# A nanobody against a Terrimicrobium carbohydrate-binding domain protein

The target is a carbohydrate-binding domain-containing protein from Terrimicrobium sacchariphilum, possibly just one domain of it. The site is a face of beta strands bordered by loops.

Target sequence: MSDGEETPTGWVCSSFRDSSPLVLTRDTEVFATGPASLRVHAESAEAQGNVSQTFVAPGGTFTVAGSIKADKSLRATVQLQEKNDAGERIASHEIAAGKEDWKTFEKTITLQDQTARCVLILNVKGQGNAWLDEIVVK

Starting nanobody: EVQLQASGGGLVQPGGSLRLSCAASGITLGDYRMSWYRQAPGKQREVVATIDEFDFLMYQDSVEGRFTISRDMAKNTVYLQMNSLKPEDTAVYFCNARHVERGSVQYWGQGTQVTVSS

The predicted pose of the binder on its target:
Amino acid sequence: MSDGEETPTGWVCSSFRDSSPLVLTRDTEVFATGPASLRVHAESAEAQGNVSQTFVAPGGTFTVAGSIKADKSLRATVQLQEKNDAGERIASHEIAAGKEDWKTFEKTITLQDQTARCVLILNVKGQGNAWLDEIVVK
Amino acid sequence: EVQLQASGGGLVQPGGSLRLSCAASGITLGDYRMSWYRQAPGKQREVVATIDEFDFLMYQDSVEGRFTISRDMAKNTVYLQMNSLKPEDTAVYFCNARHVERGSVQYWGQGTQVTVSS
């Protein structure tokens, strides 16, 4: 089994402990708009880590939108980070936190001039599931 | 050639502090999840703290609030600040770099001994 999990949409998964891994799957049963969502599963209470997707900075101002859901036992937050050409983090934006019911989010972000890449990050700690659906950058 | 040079260990009294350093060469820290592991005598090596490419910090429960992992990108160095040290923190500490995408590529530094004793 690969410890850097292949994702349905190019998401990268990183687990703090190999013995308490995070697992990414395409979920066709739990979703906001369908036909599927991205599910992160944490099997044990000691699990923590993140799932991320990196994209080339679009420049200027853009909006990140989507939907998030998370079990009460799994703390889940969405952050967007700006990175420069050297790979250094130069800004962070809190986007959303997971709740038991689906929650839509929409955040407009103005990028710094030196930003080369953006990273959308779902951070998790605990046990259970978190879901992302309809992630768009517009 | 990738090298991770760990240093900063020593003998310290309970309640004391130490700062470990892991100087990296042959890699760019931003592409790696950087971790400190420790191994006490007769025990398995265990992850203590991790700082990933996004600067998210993750800690073993027993050290959270006492230990702080950080990095200096200009010096290509990772640190572990250890405060309020306890005898159970006695171990050899190792730094580790794991590639963030697939994780199959990783490197280990040589250990540095931390001894917490009266």

Numbering runs sequentially along each chain, not by an antibody scheme. At the start, the binder's CDR2 lies across target Asn50, Val119 and Ile121 on the strands, reaching Phe16 and Arg89 in the target's loops. All structures and binding changes here are computed, not measured.

## CDR2 on the strands

Round 1 applies D52E+V100H to the starting design. Binder Asp52, in CDR2, hydrogen-bonds to target Asn50, while Val100, in CDR3, has no lasting contact. Under D52E+V100H, predicted binding is worse, so the start remains the current lead. Glu52 bonds to target Ser14 instead, and His100 finds no partner. The extra methylene may carry the carboxylate past Asn50.

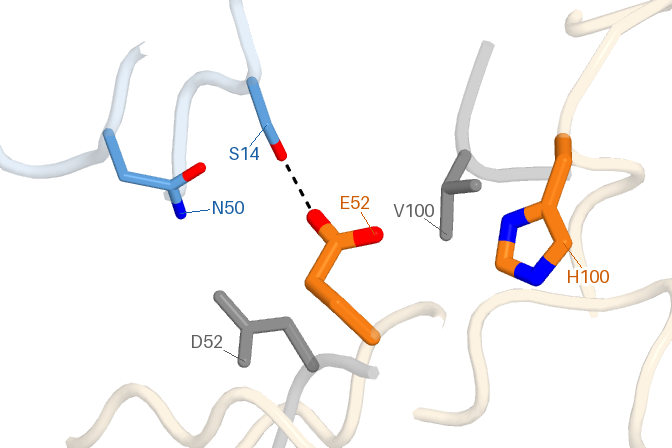
D52E+V100H beside target Ser14 and Asn50, with old side chains gray, new ones orange and target residues blue. The close-ups each come from a single predicted structure, whose polar contacts are dashed; a bond that most other predictions lack is treated as absent in the text.

Round 2 is E53Q+M58A, both in CDR2. Glu53 bonds through its backbone to target Lys83, and Met58 rests against target Phe16 and Gln48. The variant's predicted affinity rises above the start's, making it the current lead. Gln53 keeps the backbone bond, and Ala58 touches only Phe16. The pose shifts: binder Arg33 and Asp52 meet Phe16 and Glu101 meets target Val12, while binder Val47, Tyr59 and Glu64 lose contacts. A smaller residue 58 may allow this reseating, though the two changes are not separated.

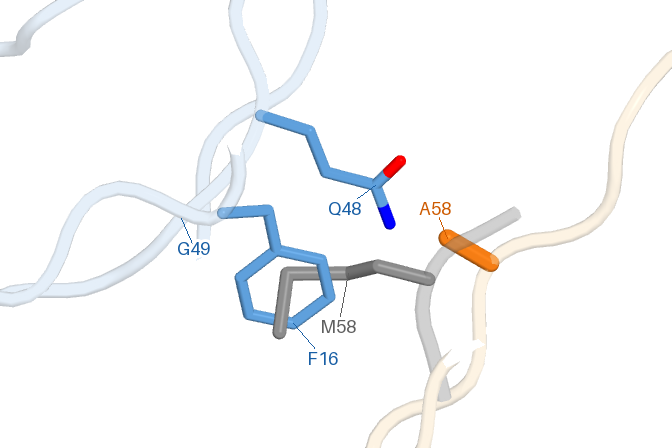
M58A with target Phe16, Gln48 and Gly49.

Round 3 is F56I+L57R+V100Q. In CDR2, Phe56 covers target Gln79, Ile121 and Asn123, and the Leu57 backbone bonds to target Gln48. Val100 grazes target Cys13 and Ser14. Following these changes, the modelled complex is less stable than the current lead's. All three new residues make only glancing contact. Isoleucine plausibly cannot cover the surface that a flat ring does.

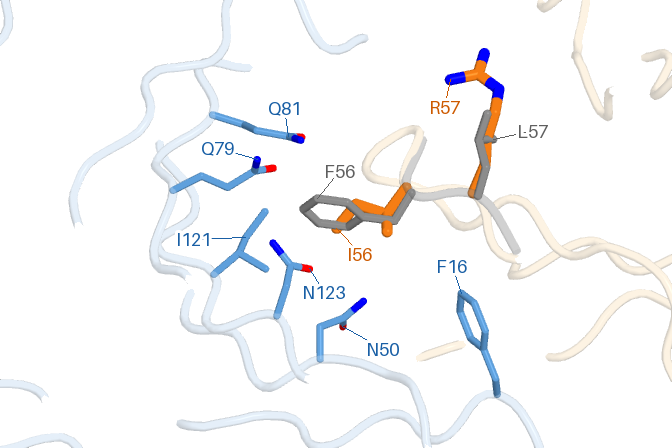
F56I+L57R near target Phe16, Gln79, Ile121 and Asn123.

Round 4 is F54V+A58R. Phe54, in CDR2, nestles among target Asn50, Ser52, Gln81, Lys83, Val119 and Ile121, and Ala58 touches target Phe16. Under this pair, computed binding is far worse. Val54 retains only Ile121 and a backbone bond to Gln81, and binder Phe56 also loses packing. Arg58 adds a bond to target Gln48, which apparently cannot offset the poorly filled space.

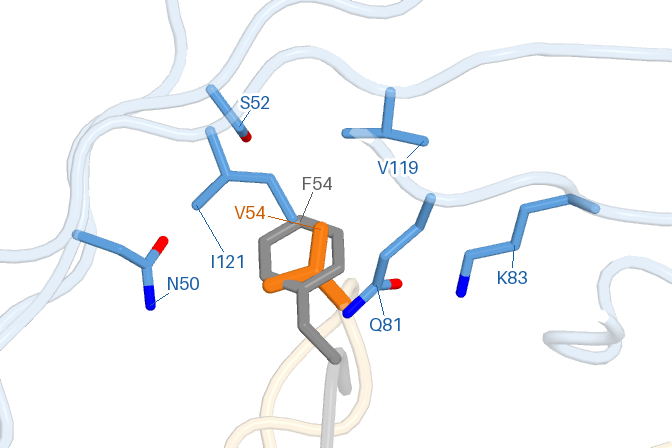
F54V among target Asn50, Ser52, Gln81, Lys83, Val119 and Ile121.

Round 5 is D52I+F56Q. Asp52 touches target Phe16 and bonds to Asn50, while Phe56 covers the patch around target Ile121. The variant's affinity is expected to sink far below the current lead's. No reliable pose emerges, so its contacts are unknown. Removing a hydrogen-bonding group and an aromatic ring together may leave CDR2 poorly anchored.

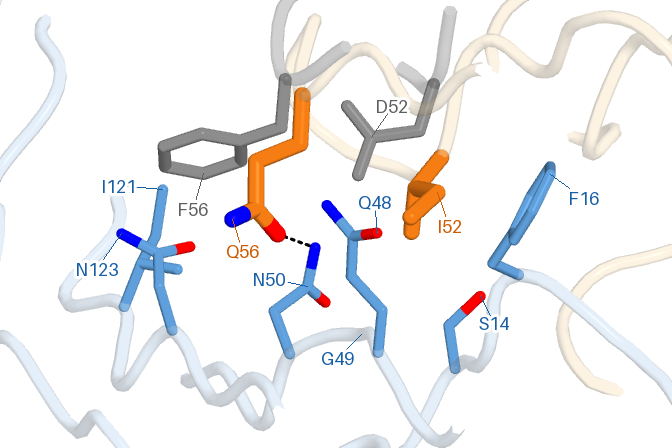
D52I+F56Q with target Phe16, Asn50, Ile121 and Asn123.

## Around target Ser14, Phe16 and Gln48

Round 6 is R33N+V100H. Arg33, in CDR1, bonds to target Ser14 and the Ser15 backbone and leans on Phe16. Val100 brushes target Cys13 and Ser14. Following R33N+V100H, the complex is predicted to be about equally stable, and the current lead stays. Asn33 keeps the Ser14 bond, His100 meets target Val12, and binder Val47 reaches target Arg17. Either the arginine contributes little or the new contacts compensate.

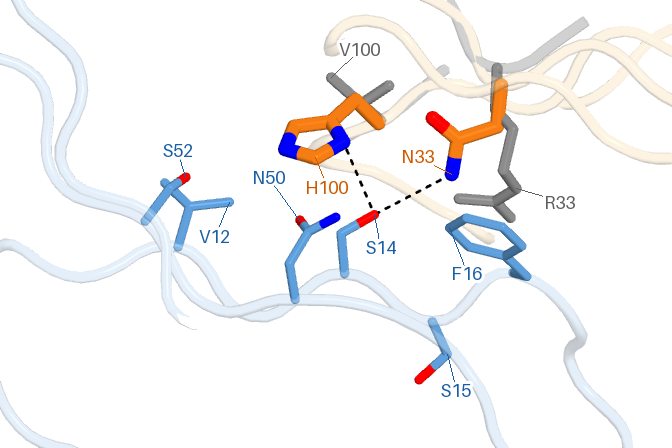
R33N+V100H beside target Val12, Ser14, Ser15 and Phe16.

Round 7 is F56P+L57F+V100D. It replaces the ring on target Ile121, the leucine whose backbone bonds to target Gln48, and the valine near target Ser14. Under these changes, predicted binding is far worse. The binder cannot be placed with confidence. Proline removes the aromatic surface and constrains the backbone, making it a plausible but unproven cause.

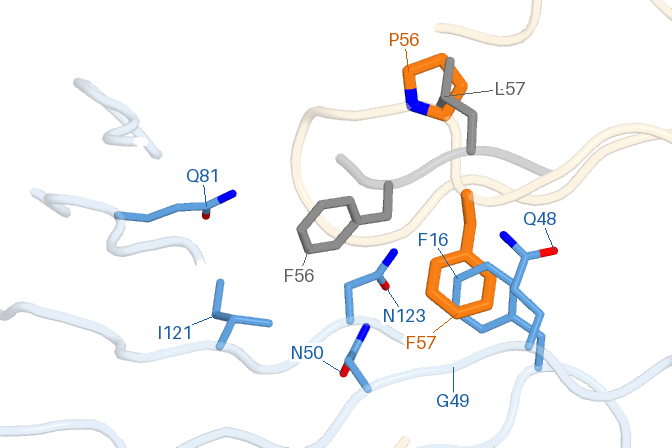
F56P+L57F laid onto the earlier design's pose, near target Phe16, Gln48, Ile121 and Asn123.

Round 8 is D52Q+F56L, altering Asp52 at target Phe16 and Asn50, and Phe56 at target Gln79, Ile121 and Asn123. The variant's computed affinity falls far below the current lead's. Its pose is again uncertain. Keeping position 52 polar and position 56 hydrophobic seems insufficient, which suggests that shape or charge matters too.

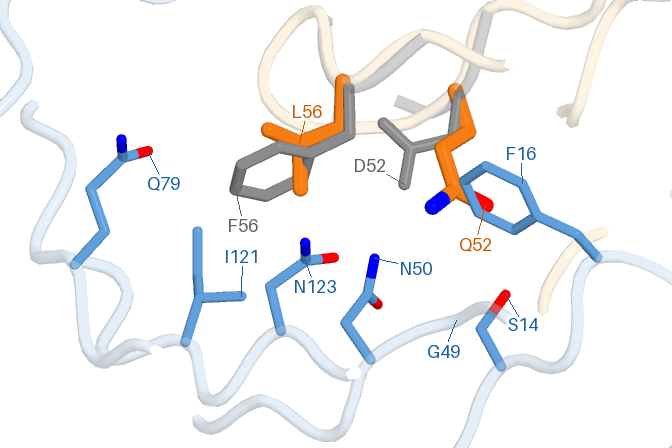
D52Q+F56L overlaid on the earlier design's pose, with target Phe16, Asn50, Gln79 and Ile121.

Round 9 is Q53E+A58S+G103P. The Gln53 backbone bonds to target Lys83, Ala58 touches target Phe16, and Gly103, in CDR3, has no persistent contact. Following these changes, the modelled complex is less stable. Glu53 keeps its bond, Ser58 adds bonds to target Arg17 and Gln48, and Pro103 stays clear. However, binder Arg33 loses target Ser14, and binder Glu101 loses target Val12. Proline may distort CDR3, and new hydrogen bonds need not repay the cost of displacing water.

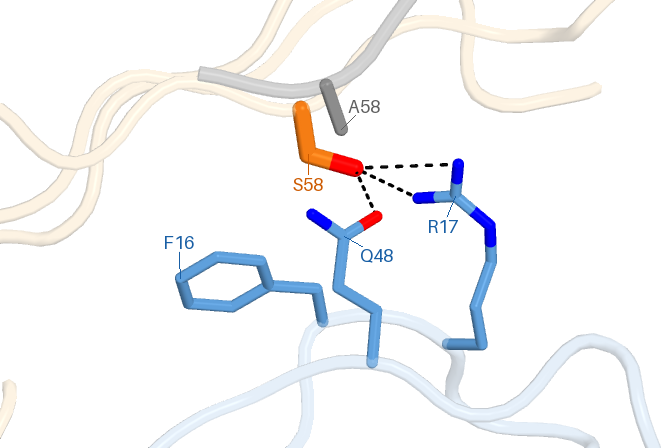
A58S with target Phe16, Arg17 and Gln48.

## The edges of the site

Round 10 is G30D+L57V. Gly30, in CDR1, has no regular partner, and the Leu57 backbone bonds to target Gln48. Under G30D+L57V, predicted binding is better, and this becomes the current lead. Asp30 forms salt bridges with target Lys83 and Arg117 and touches Gly87, while Val57 preserves the backbone bond. Binder Val47 and Thr50 gain target Arg17, and binder Met73 reaches Gly87. A carboxylate beside two positive side chains is the likeliest explanation, although L57V may contribute.

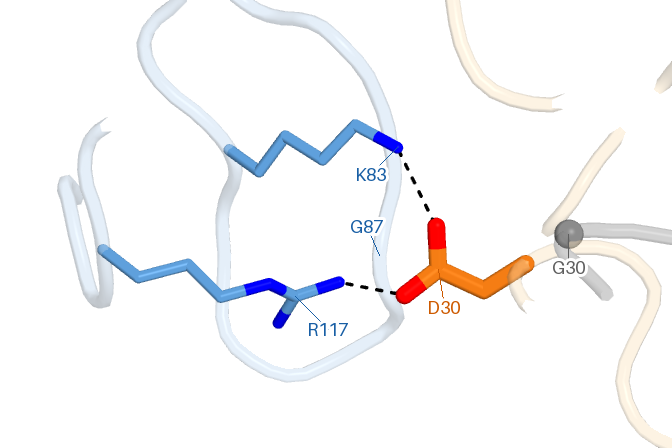
G30D with target Lys83, Gly87 and Arg117.

Round 11 is V100A+V105L, both in CDR3. Val100 skims target Val12, Cys13 and Ser14, while Val105 lies off the interface. The variant's predicted affinity sinks below the current lead's. Ala100 skims the same residues and Leu105 stays clear, but binder Thr50 loses its bond to target Arg17. Contacts at the changed positions do not explain the decline.

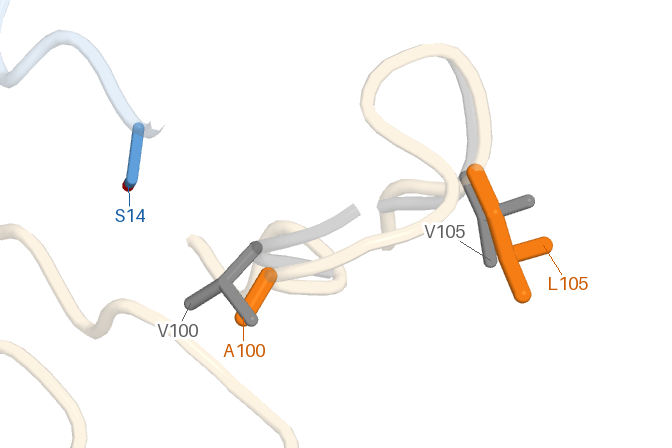
V100A+V105L with target Ser14.

Round 12 is D30L+T50D. Asp30 pairs with target Lys83 and Arg117. Thr50, in CDR2, touches target Phe16 and bonds to Arg17. Following D30L+T50D, the computed complex is far less stable. Leu30 touches target Gly87 but cannot form salt bridges, and Asp50 hardly reaches Phe16 or Arg17. Lost charge pairing and an acid beside an aromatic ring could both be costly.

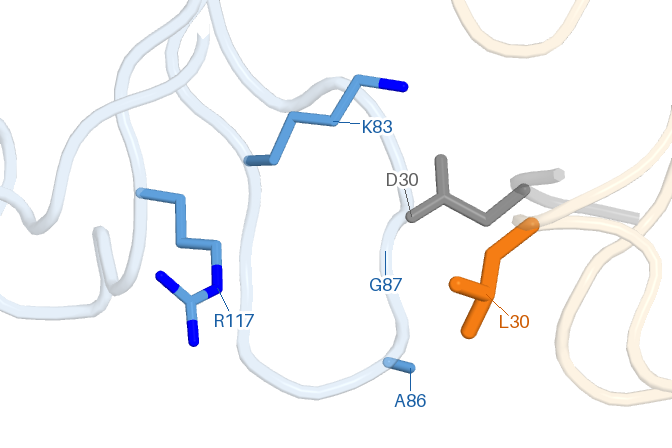
D30L beside target Lys83, Ala86, Gly87 and Arg117.

Round 13 is T50S+D55N. Thr50 contacts target Phe16 and Arg17, and Asp55, also in CDR2, forms a salt bridge with target Arg89. Under this pair, modelled binding is worse. Ser50 keeps Phe16 but loses the Arg17 bond, and Asn55 lies against Arg89 without the bridge. The missing charge probably matters, and threonine's methyl may help orient its hydroxyl.

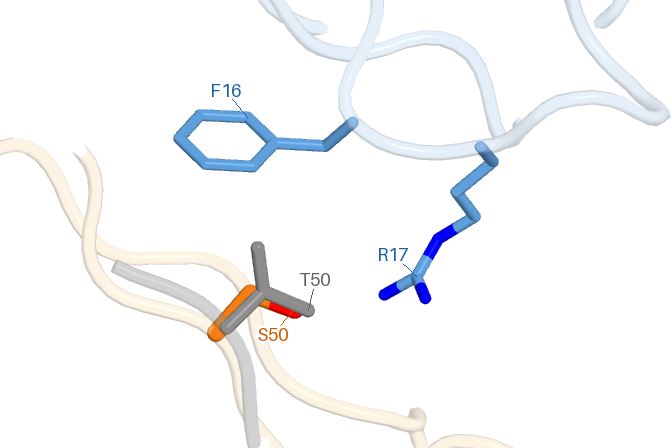
T50S with target Phe16 and Arg17.

## The target's Phe16 loop and neighbouring strands

Round 14 is T28S+R33I+V105L. Arg33 bonds to target Ser14 and Ser15 and lies against Ser15 and Phe16. Binder Thr28, in CDR1, and Val105 have no lasting contacts. The variant's predicted affinity rises above the current lead's, and all three changes carry forward. Ser28 and Leu105 stay clear, and Ile33 only grazes the target. Binder Arg98, in CDR3, now bonds to the Ser15 and Phe16 backbones, and a close approach between like charges, binder Arg71 and target Lys83, disappears. Shortening residue 33 may make room for Arg98, though no variant isolates this.

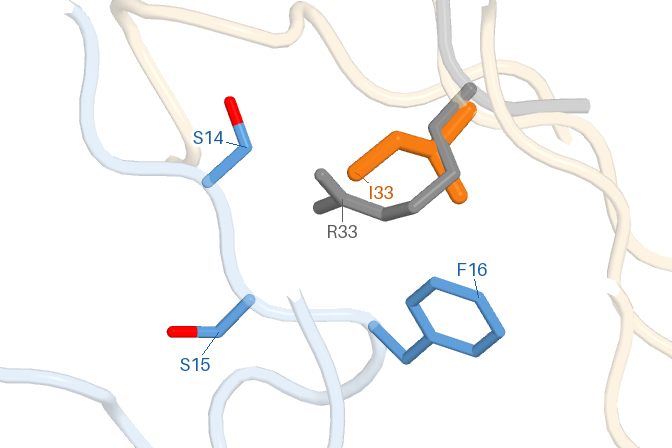
R33I beside target Ser14, Ser15 and Phe16.

Round 15 is F54Y+R98L. Phe54 sits against target Val119, Ile121 and their neighbours. Besides its bonds to the target backbone, Arg98 touches target Arg17 and forms a salt bridge with Asp18. Following F54Y+R98L, the predicted complex is far less stable. Tyr54 keeps most packing and bonds to target Ser52, but Leu98 scarcely meets the loop, and binder Asp30, Thr50 and Gln53 lose polar contacts. Losing the arginine is the likelier cause, though the added hydroxyl may also disturb the fit.

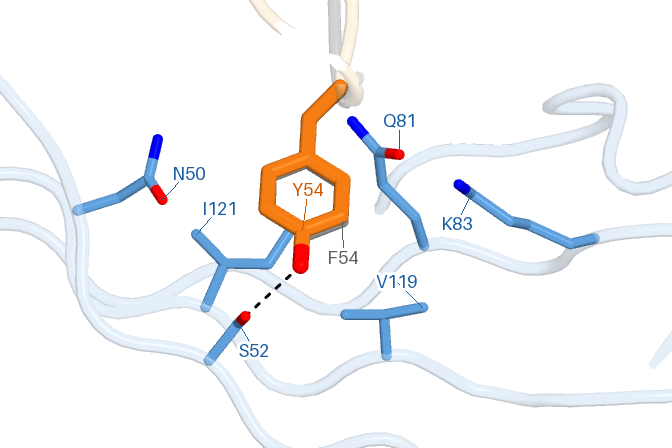
F54Y among target Asn50, Ser52, Gln81, Lys83, Val119 and Ile121.

Round 16 is F56L+A58L+R98Y. Phe56 covers target Gln79, Ile121 and Asn123, Ala58 touches target Phe16, and Arg98 holds target Ser15 through Asp18. Under these changes, computed binding is far worse. Leu56 makes only light contact, Leu58 keeps Phe16, and binder Val57 loses its bond to target Gln48. Tyr98 hydrogen-bonds to Asp18 but replaces neither the salt bridge nor the backbone bonds. The design probably loosens on both strands and loop.

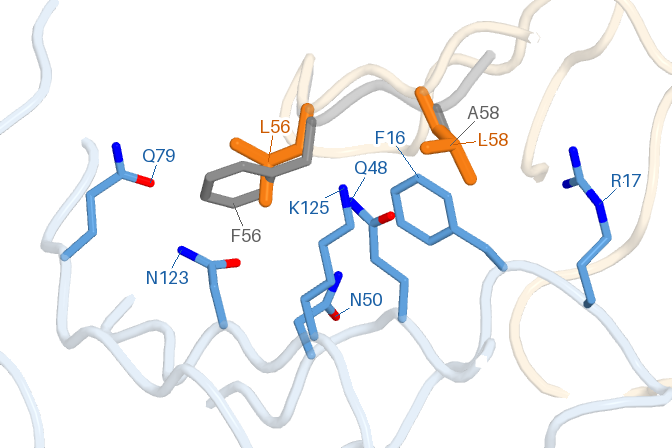
F56L+A58L near target Phe16, Gln48, Gln79 and Asn123.

## The whole interface

The best design comes from round 14 and is predicted to bind far better than the start. It carries T28S+G30D+R33I+E53Q+L57V+M58A+V105L, and its interface is modelled with confidence.

Final sequence: EVQLQASGGGLVQPGGSLRLSCAASGISLDDYIMSWYRQAPGKQREVVATIDQFDFVAYQDSVEGRFTISRDMAKNTVYLQMNSLKPEDTAVYFCNARHVERGSLQYWGQGTQVTVSS

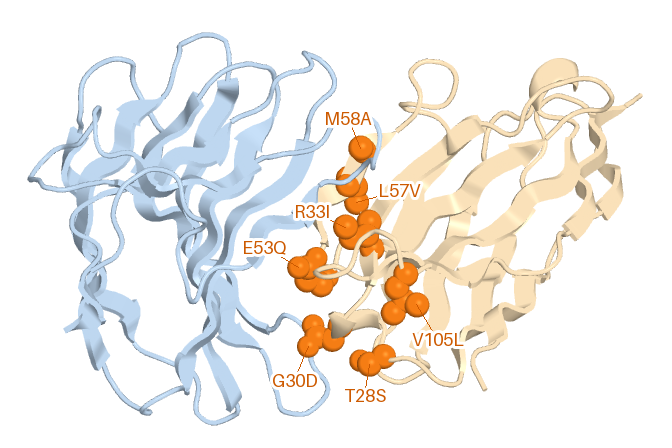
The final complex, with the target pale blue, the binder pale orange and side chains that differ from the start as orange spheres.

The predictions favor an aromatic centre with complementary charges around it. Binder Phe54 and Phe56 cover the strands around target Ile121. Acids at binder positions 30 and 55 meet the target's positive residues, Lys83 and Arg117 for the first and Arg89 for the second. Binder Arg98 pairs with target Asp18 and the nearby backbone, while the short polar Thr50 and Asp52 touch target Phe16 and bond to target Arg17 and Asn50, respectively. Alanine suits binder position 58, and position 33 does not need arginine.

Because the changes come in groups, these individual preferences are inferences. The predictions argue against removing either central ring, neutralizing the salt bridges or replacing Asp52, and against trading established contacts for an extra hydrogen bond.